Shaping a nanobody against histidinol-phosphate aminotransferase 2

Near the end of a helix in histidinol-phosphate aminotransferase 2, from Pseudomonadota, sits a glutamate that our starting nanobody cradles with the backbone of one loop. Beside it lies a patch of leucines and alanines, edged with charged residues. All structures and binding effects described here come from a structure prediction model, and none from a laboratory experiment.

Target sequence: MQDTEYLEEGRRLNESGMLQLQEGFRELGLGWIPSKGNFICVDLGQVAAPVFQGLLREGVIVRPVANYGMPNHLRITIGLPAENSRFLEALAKVLARG

Starting nanobody: QVQLVESGGGLVQPGGSLRLSCAASGSISDIWVMGWYRQAPGKQRELVAHIFSKGLTVYADSVKGRFTISRDNAKNTVYLQMNSLKPEDTAVYYCNERTSDPGIPLFSKEGVYESWGQGTQVTVSS

The two are predicted to dock like this:
């Protein structure tokens, strides 16, 4: 009982962060794989490795998933609203430069 | 076809402000990005700012905190508010718009379409 408010707040942040990331992906014309966990896999529509490297140069760390047969995807851990915004800005910047 | 017309450039002293406008005409898809690039003499064209269809914005590091991009959807017009201008901001500023075919990511190599304005000169000098 005593951790119920903490657990519910964490769940709400995860749900809102998921929606935030999905809307950002939609804006970029990108697809994604739905998840019930604390992550989402974005479909970049191109080989992910160069995008992963570009995100690293922007100070953003994500997880490549090519070893699971998904060379065009990246796994994004859902963070706080500001962290999600930072990622989306970096992603858009990296994609625009290309 | 989308046609882009920039305005608002000019001569301004360091520390001053300018507001650029870019009016778009023609058909625009549901997924798009508009923004500003700039090119100084002898330099490559560089991104200044983007605004996406749902409001996501991106800024070059050199202008972040000083420039603000915005959109008036009713007028199909994008604005760049440039504050605290520096001599190194001197350039021709180009409006740009990019769209994609359905199901095609916005920055793909194929199935995307770009339009450019003719450019507007911004000069920051005493």
């Amino acid at each position: 009982m005593q951790d119920t408010e903490y657990l519910e707040e964490g769940r709400r942040l995860n749900e809102s962060g998921m929606l935030q990331l999905q809307e950002g992906f939609r804006e970029l014309g990108l697809g994604w794989i739905p998840s019930k966990g604390n992550f989402i896999c974005v479909d970049l529509g191109q080989v992910a490795a160069p995008v992963f490297q570009g995100l690293l140069r922007e100070g953003v760390i994500v997880r490549p998933v090519a070893n699971y047969g998904m060379p065009n995807h990246l796994r994004i851990t859902i963070g706080l609203p500001a962290e999600n915004s930072r990622f989306l800005e970096a992603l858009a910047k990296v994609l625009a430069r290309g | 076809q989308v046609q882009l017309v920039e305005s608002g450039g000019g001569l301004v002293q360091p520390g001053g402000s300018l507001r650029l406008s870019c009016a778009a005409s023609g058909s625009i898809s549901d997924i798009w990005v508009m923004g500003w690039y700039r090119q100084a003499p002898g330099k490559q064209r560089e991104l200044v700012a983007h605004i996406f269809s749902k409001g996501l914005t991106v800024y070059a590091d050199s202008v972040k905190g000083r420039f603000t991009i915005s959109r008036d959807n009713a007028k199909n017009t994008v604005y760049l508010q440039m504050n605290s201008l520096k001599p190194e901001d001197t350039a021709v500023y180009y409006c740009n718009e990019r769209t994609s075919d359905p199901g095609i990511p916005l920055f793909s190599k194929e199935g995307v379409y770009e339009s450019w304005g003719q450019g507007t000169q911004v000069t920051v000098s005493s």

Residues are numbered sequentially along each chain, with no antibody scheme. In the binder's CDR2 loop, Lys54, Gly55 and Leu56 form backbone hydrogen bonds to that glutamate, target Glu27, while Phe52 rests against target Glu27, Leu28 and Ala92. CDR3 adds nonpolar contacts through Pro105, Leu106 and Phe107. From the framework, Asp61 and Lys64 form salt bridges with target Lys93 and Glu89, respectively.

Each step applies script-chosen swaps to the template, meaning the best design so far.

1. What does K54S/L56I do in CDR2? Predicted binding is sharply reduced. In the template, binder Lys54 lies against target Glu27 and binder Leu56 against target Leu88. Serine is much shorter than lysine, and isoleucine branches right beside a backbone that hydrogen bonds to the target. The variant has no reliable pose, so its new contacts are unknown and neither swap can be singled out. The starting design remains the template.

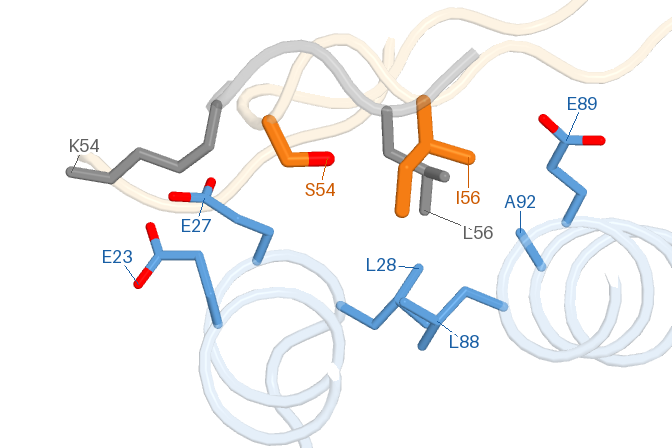
L56I and K54S near target Glu27, Leu88 and Glu89, with old side chains in gray, new ones in orange and target residues in blue. Dashes in these pictures mark polar contacts in a single prediction; the text follows the consensus of the predictions, so the two can differ.

2. How does K54R/L106N fare? The predicted effect is strongly negative, and the pair is dropped. Arginine keeps the length and charge that lysine offers beside target Glu27. Binder Leu106 both touches target Leu28 and shares a backbone-to-backbone hydrogen bond with it. Polar asparagine seems a poor match for that greasy neighbor, making it the likelier cause, though there is no trustworthy pose to check.

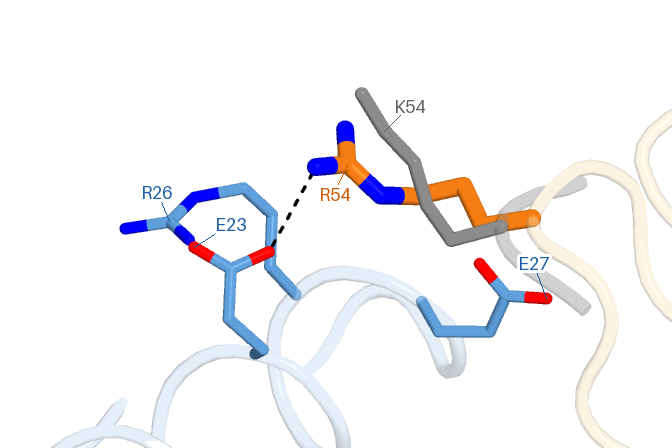
K54R beside target Glu23, Arg26 and Glu27.

3. What about K54P/Y59F? Predicted binding is greatly reduced, so the template stands. Proline lacks an amide hydrogen and restricts the backbone, which could disturb the hydrogen bonding from binder position 54 to target Glu27. Binder Tyr59 only grazes target Lys93 and loses just its hydroxyl. The modelled complex is too uncertain to settle which matters.

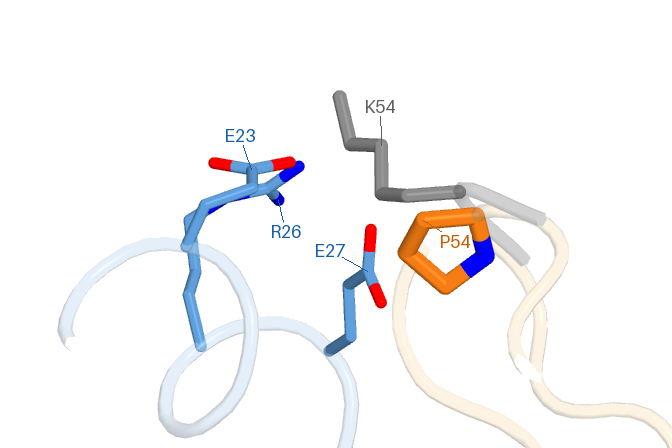
K54P with target Glu23, Arg26 and Glu27.

4. Does S53F/Y59G make a difference? Yes, the predicted effect is large and negative, and neither swap is kept. Binder Ser53 and Tyr59 hardly reach target Glu27 and Lys93, respectively, so direct contacts do not explain the result. A bulky ring at one position and a flexible glycine at the other may alter the shape of CDR2 itself.

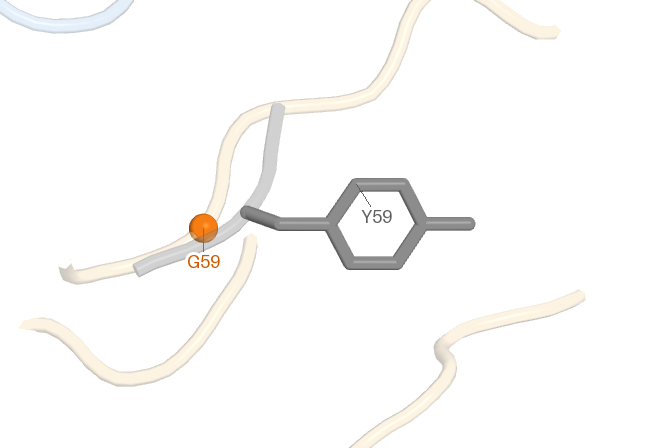
Y59G, with no target residue close enough to be drawn.

5. What happens with T57D/L106S? Predicted binding is heavily reduced, and the template is retained. Binder Thr57 brushes target Glu89, so aspartate could bring two negative charges together. Serine at binder position 106 gives up the hydrocarbon that covers target Leu28. Either could contribute, but the variant cannot be placed with confidence.

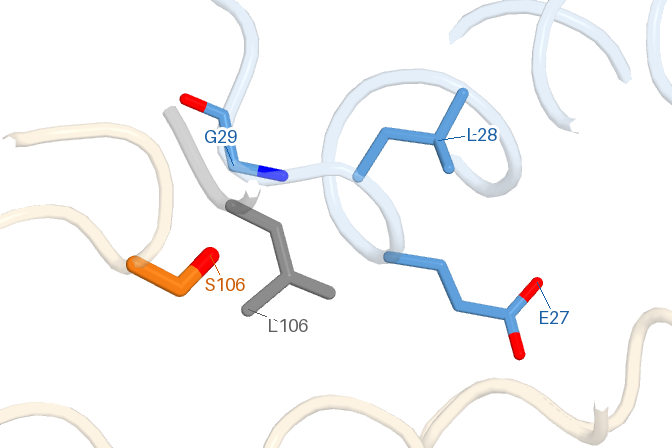
L106S laid onto the earlier design's pose, beside target Glu27, Leu28 and Gly29.

6. How do the leucines of F52L/P105L perform? Their predicted effect is strongly negative, and both are discarded. The ring of binder Phe52 spans target Glu27, Leu28 and Ala92, a surface that leucine may be too small to cover. Binder Pro105 sits against target Leu30 and probably stiffens CDR3 as well. Both swaps stay nonpolar, which suggests that shape matters here along with hydrophobicity.

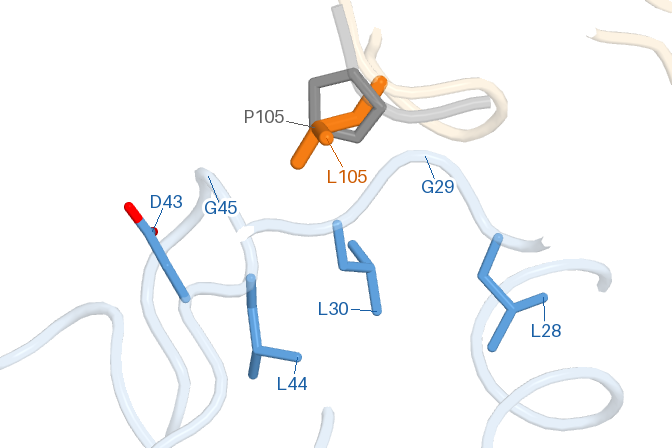
P105L among target Gly29, Leu30 and Leu44.

7. Where does T57S/F107W lead? It leaves predicted binding much reduced, with no dependable pose, and the template stays. Binder Phe107 lies on target Leu95 and Ala96, where tryptophan's double ring may be too bulky. Serine removes a methyl group from binder Thr57, which has little contact with the target but might help support its own strand.

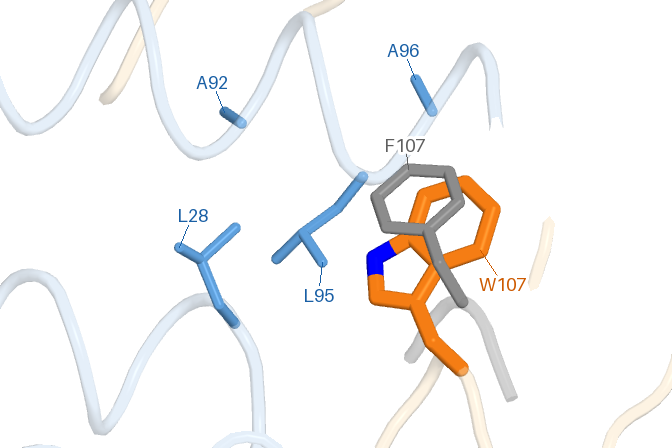
F107W overlaid on the earlier design's pose, near target Leu28, Ala92, Leu95 and Ala96.

8. What comes of Y59F/L106G? The predicted effect is very negative, so this pair is set aside. Glycine can in principle still hydrogen bond to the backbone of target Leu28, but it has no side chain to lay against that residue and may loosen CDR3. That looks more costly than trimming the hydroxyl from binder Tyr59, although neither swap is tested alone.

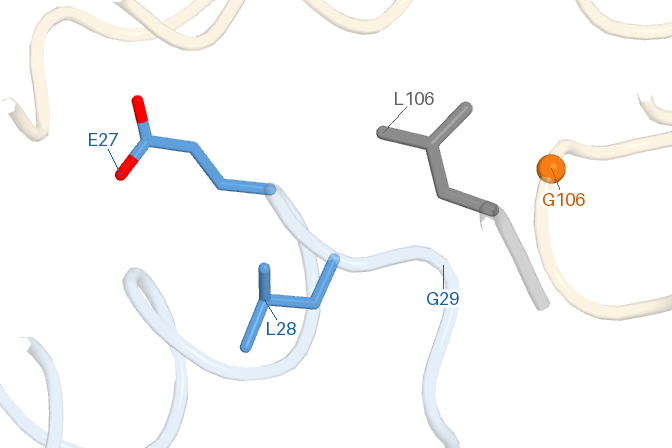
L106G placed on the earlier design's pose, with target Glu27, Leu28 and Gly29.

9. How does the interface respond to Y59W/I104P? Predicted binding is steeply reduced, and the template carries on. Binder Tyr59 and Ile104 make only glancing contact with target Lys93 and Gly29, respectively, so the contacts offer little explanation. Proline directly before binder Pro105 might redirect CDR3, or tryptophan might crowd its surroundings.

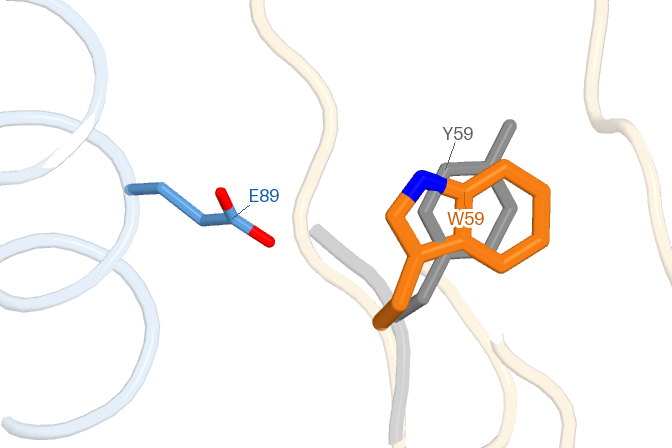
Y59W laid onto the earlier design's pose, near target Glu89.

10. What is the effect of G55P/F107G? The predicted effect is severely negative, and neither swap survives. Binder Gly55 makes a backbone hydrogen bond to target Glu27, and proline can neither donate such a bond nor adopt many of glycine's conformations. Meanwhile, binder position 107 loses the ring that meets target Leu95 and Ala96. Both loops plausibly suffer.

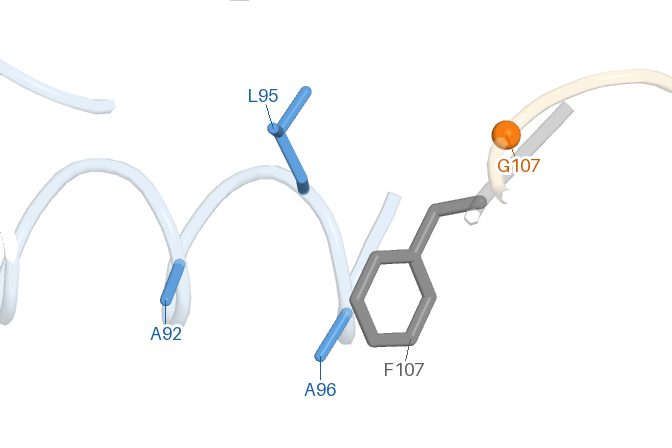
F107G on the earlier design's pose, facing target Ala92, Leu95 and Ala96.

11. What about the neighboring swaps I104L/P105L? Predicted binding is reduced by a wide margin, leaving the template as it is. Binder Ile104 only skims target Gly29, and leucine is its isomer. Replacing binder Pro105 changes both the fit against target Leu30 and the stiffness of the loop, so it is the more natural suspect, though no firm pose confirms this.

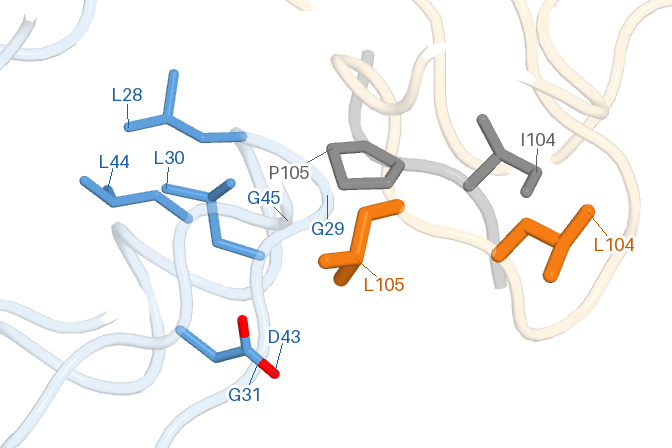
P105L and I104L near target Gly29, Leu30 and Leu44.

12. How does I31W/S53G, which reaches into CDR1, turn out? It has a large negative predicted effect and is not kept. Binder Ile31 nestles against target Gly29, where the lack of a side chain allows a close approach. Tryptophan may not fit that space, and glycine in place of binder Ser53 may make CDR2 more mobile next to target Glu27.

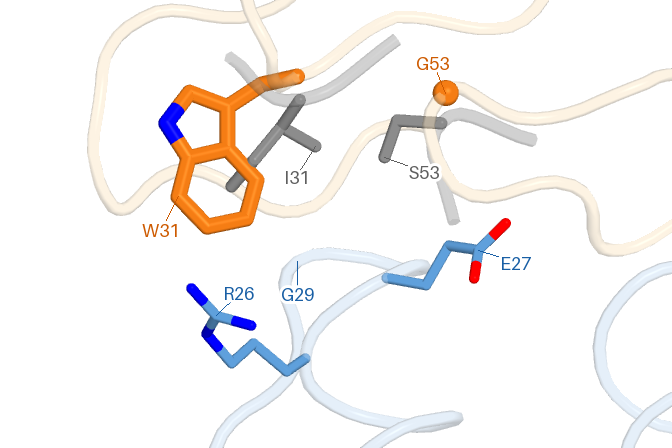
I31W and S53G with target Arg26, Glu27 and Gly29.

13. What does P105G/L106M do to CDR3? Predicted binding is greatly reduced, and the template holds. Binder Pro105 and Leu106 meet target Leu30 and Leu28, respectively. Methionine is still nonpolar, but both replacements are more flexible than the originals, which could make the backbone pairing with target Leu28 harder to maintain.

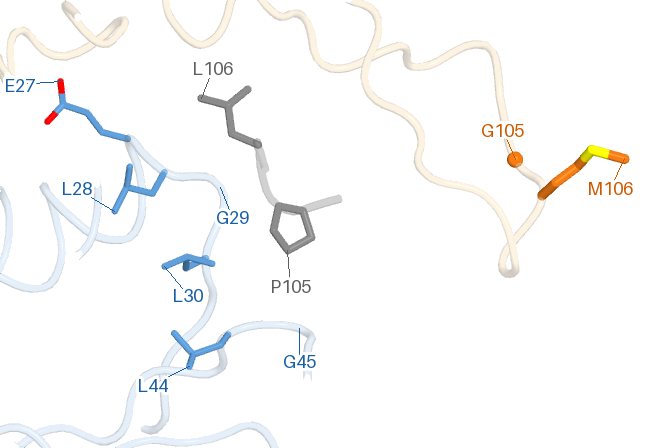
L106M and P105G overlaid on the earlier design's pose, along target Leu28, Gly29 and Leu30.

14. And what of L56K/L106F? The predicted effect is strongly negative, so both binder leucines stay. Lysine puts a charge where binder Leu56 touches the nonpolar target Leu88. Phenylalanine offers target Leu28 a larger, flatter partner than binder Leu106 does. Either mismatch is plausible, but the variant's placement is too uncertain to tell.

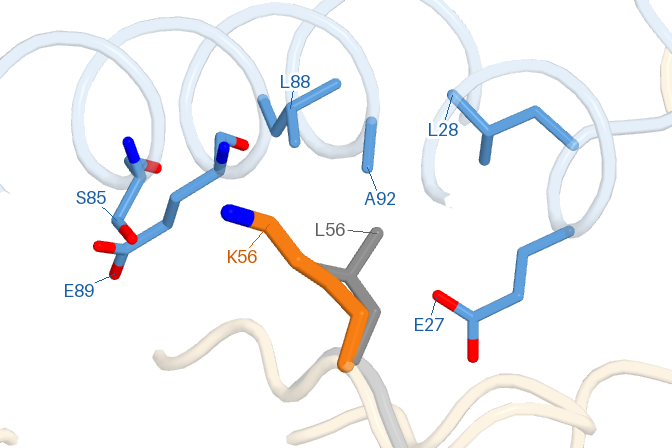
L56K set on the earlier design's pose, near target Glu27, Leu88 and Glu89.

15. What happens with H50L/K54G? Predicted binding is improved, and this variant becomes the template. Binder Leu50 only grazes target Ala96, as histidine does before the swap. Binder Gly54 keeps just a faint contact with target Glu27, losing lysine's packing and backbone hydrogen bond. Target Glu89 also loses its contact with binder Val58 and its salt bridge with binder Lys64. These losses do not explain a gain. Leucine may sit better within the nanobody, or glycine may relax the CDR2 turn, but neither can be credited alone.

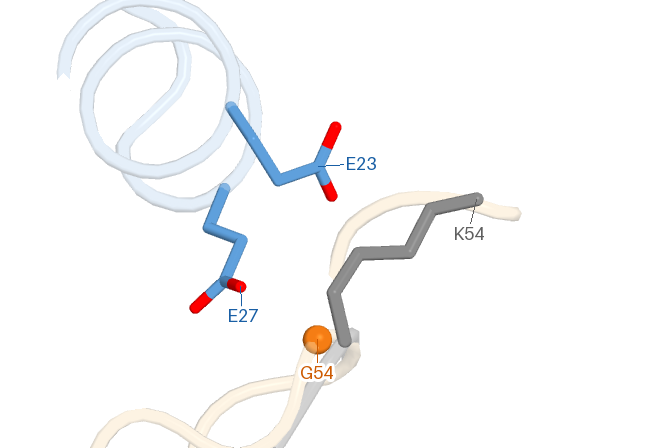
K54G beside target Glu23 and Glu27.

16. How does G54R/F107Y fare on this template? The predicted effect is positive, and both swaps are carried forward along with binder Leu50. Binder Arg54 restores the packing and backbone hydrogen bond with target Glu27 and adds a salt bridge to target Glu23. A long, positive side chain seems well suited to these glutamates, about a helical turn apart. Binder Tyr107 rests on target Leu95 and Ala96 just as phenylalanine does. The salt bridge is the most visible gain, though tyrosine may also contribute.

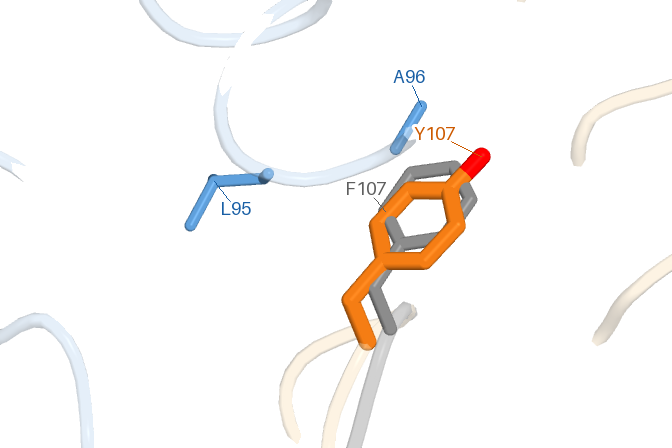
F107Y against target Leu95 and Ala96.

The best design overall comes from step 16. It differs from the start by H50L/K54R/F107Y, and its predicted binding is greatly improved, with a confidently modelled interface.

Final nanobody: QVQLVESGGGLVQPGGSLRLSCAASGSISDIWVMGWYRQAPGKQRELVALIFSRGLTVYADSVKGRFTISRDNAKNTVYLQMNSLKPEDTAVYYCNERTSDPGIPLYSKEGVYESWGQGTQVTVSS

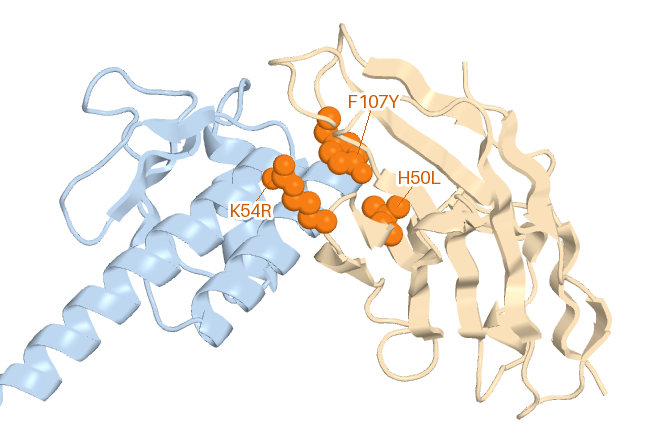
The whole final complex, with the target in pale blue, the binder in pale orange and the side chains changed by H50L/K54R/F107Y as orange spheres.

So what does this target want from a binder? The predictions favor a CDR2 whose backbone at positions 54 to 56 hydrogen bonds to target Glu27, with glycine at 55 and leucine at 56. In the final model, that leucine leans on target Glu89 instead of Leu88. Arginine at binder position 54 reaches target Glu23, but a positive charge there is not essential, since glycine also appears in an improved design. Nor is arginine enough, as its pairing with L106N shows. Both improved designs carry binder Leu50, whose role remains unexplained.

Around that center, the predictions favor closely fitted nonpolar contacts. Binder Ile31 meets target Gly29, binder Phe52 bridges target Leu28 and Ala92, and binder Pro105 and Leu106 follow the target from Leu28 to Leu30. A single aromatic ring at binder position 107 covers target Leu95 and Ala96. At the edge, binder Val58 touches target Ala92 and Lys93, and binder Asp61 pairs with that lysine despite lying near the like-charged target Glu58.

The predictions disfavor designs that put proline at binder position 54 or 55, replace Phe52, Leu56, Pro105 or Leu106, enlarge Ile31 to tryptophan, or use glycine or tryptophan at 107. Because every swap comes with a partner, these warnings apply most firmly to the pairs. The most consistent one concerns binder Leu106: every variant that replaces it, whether with a polar, tiny, flexible or aromatic residue, has sharply reduced predicted binding.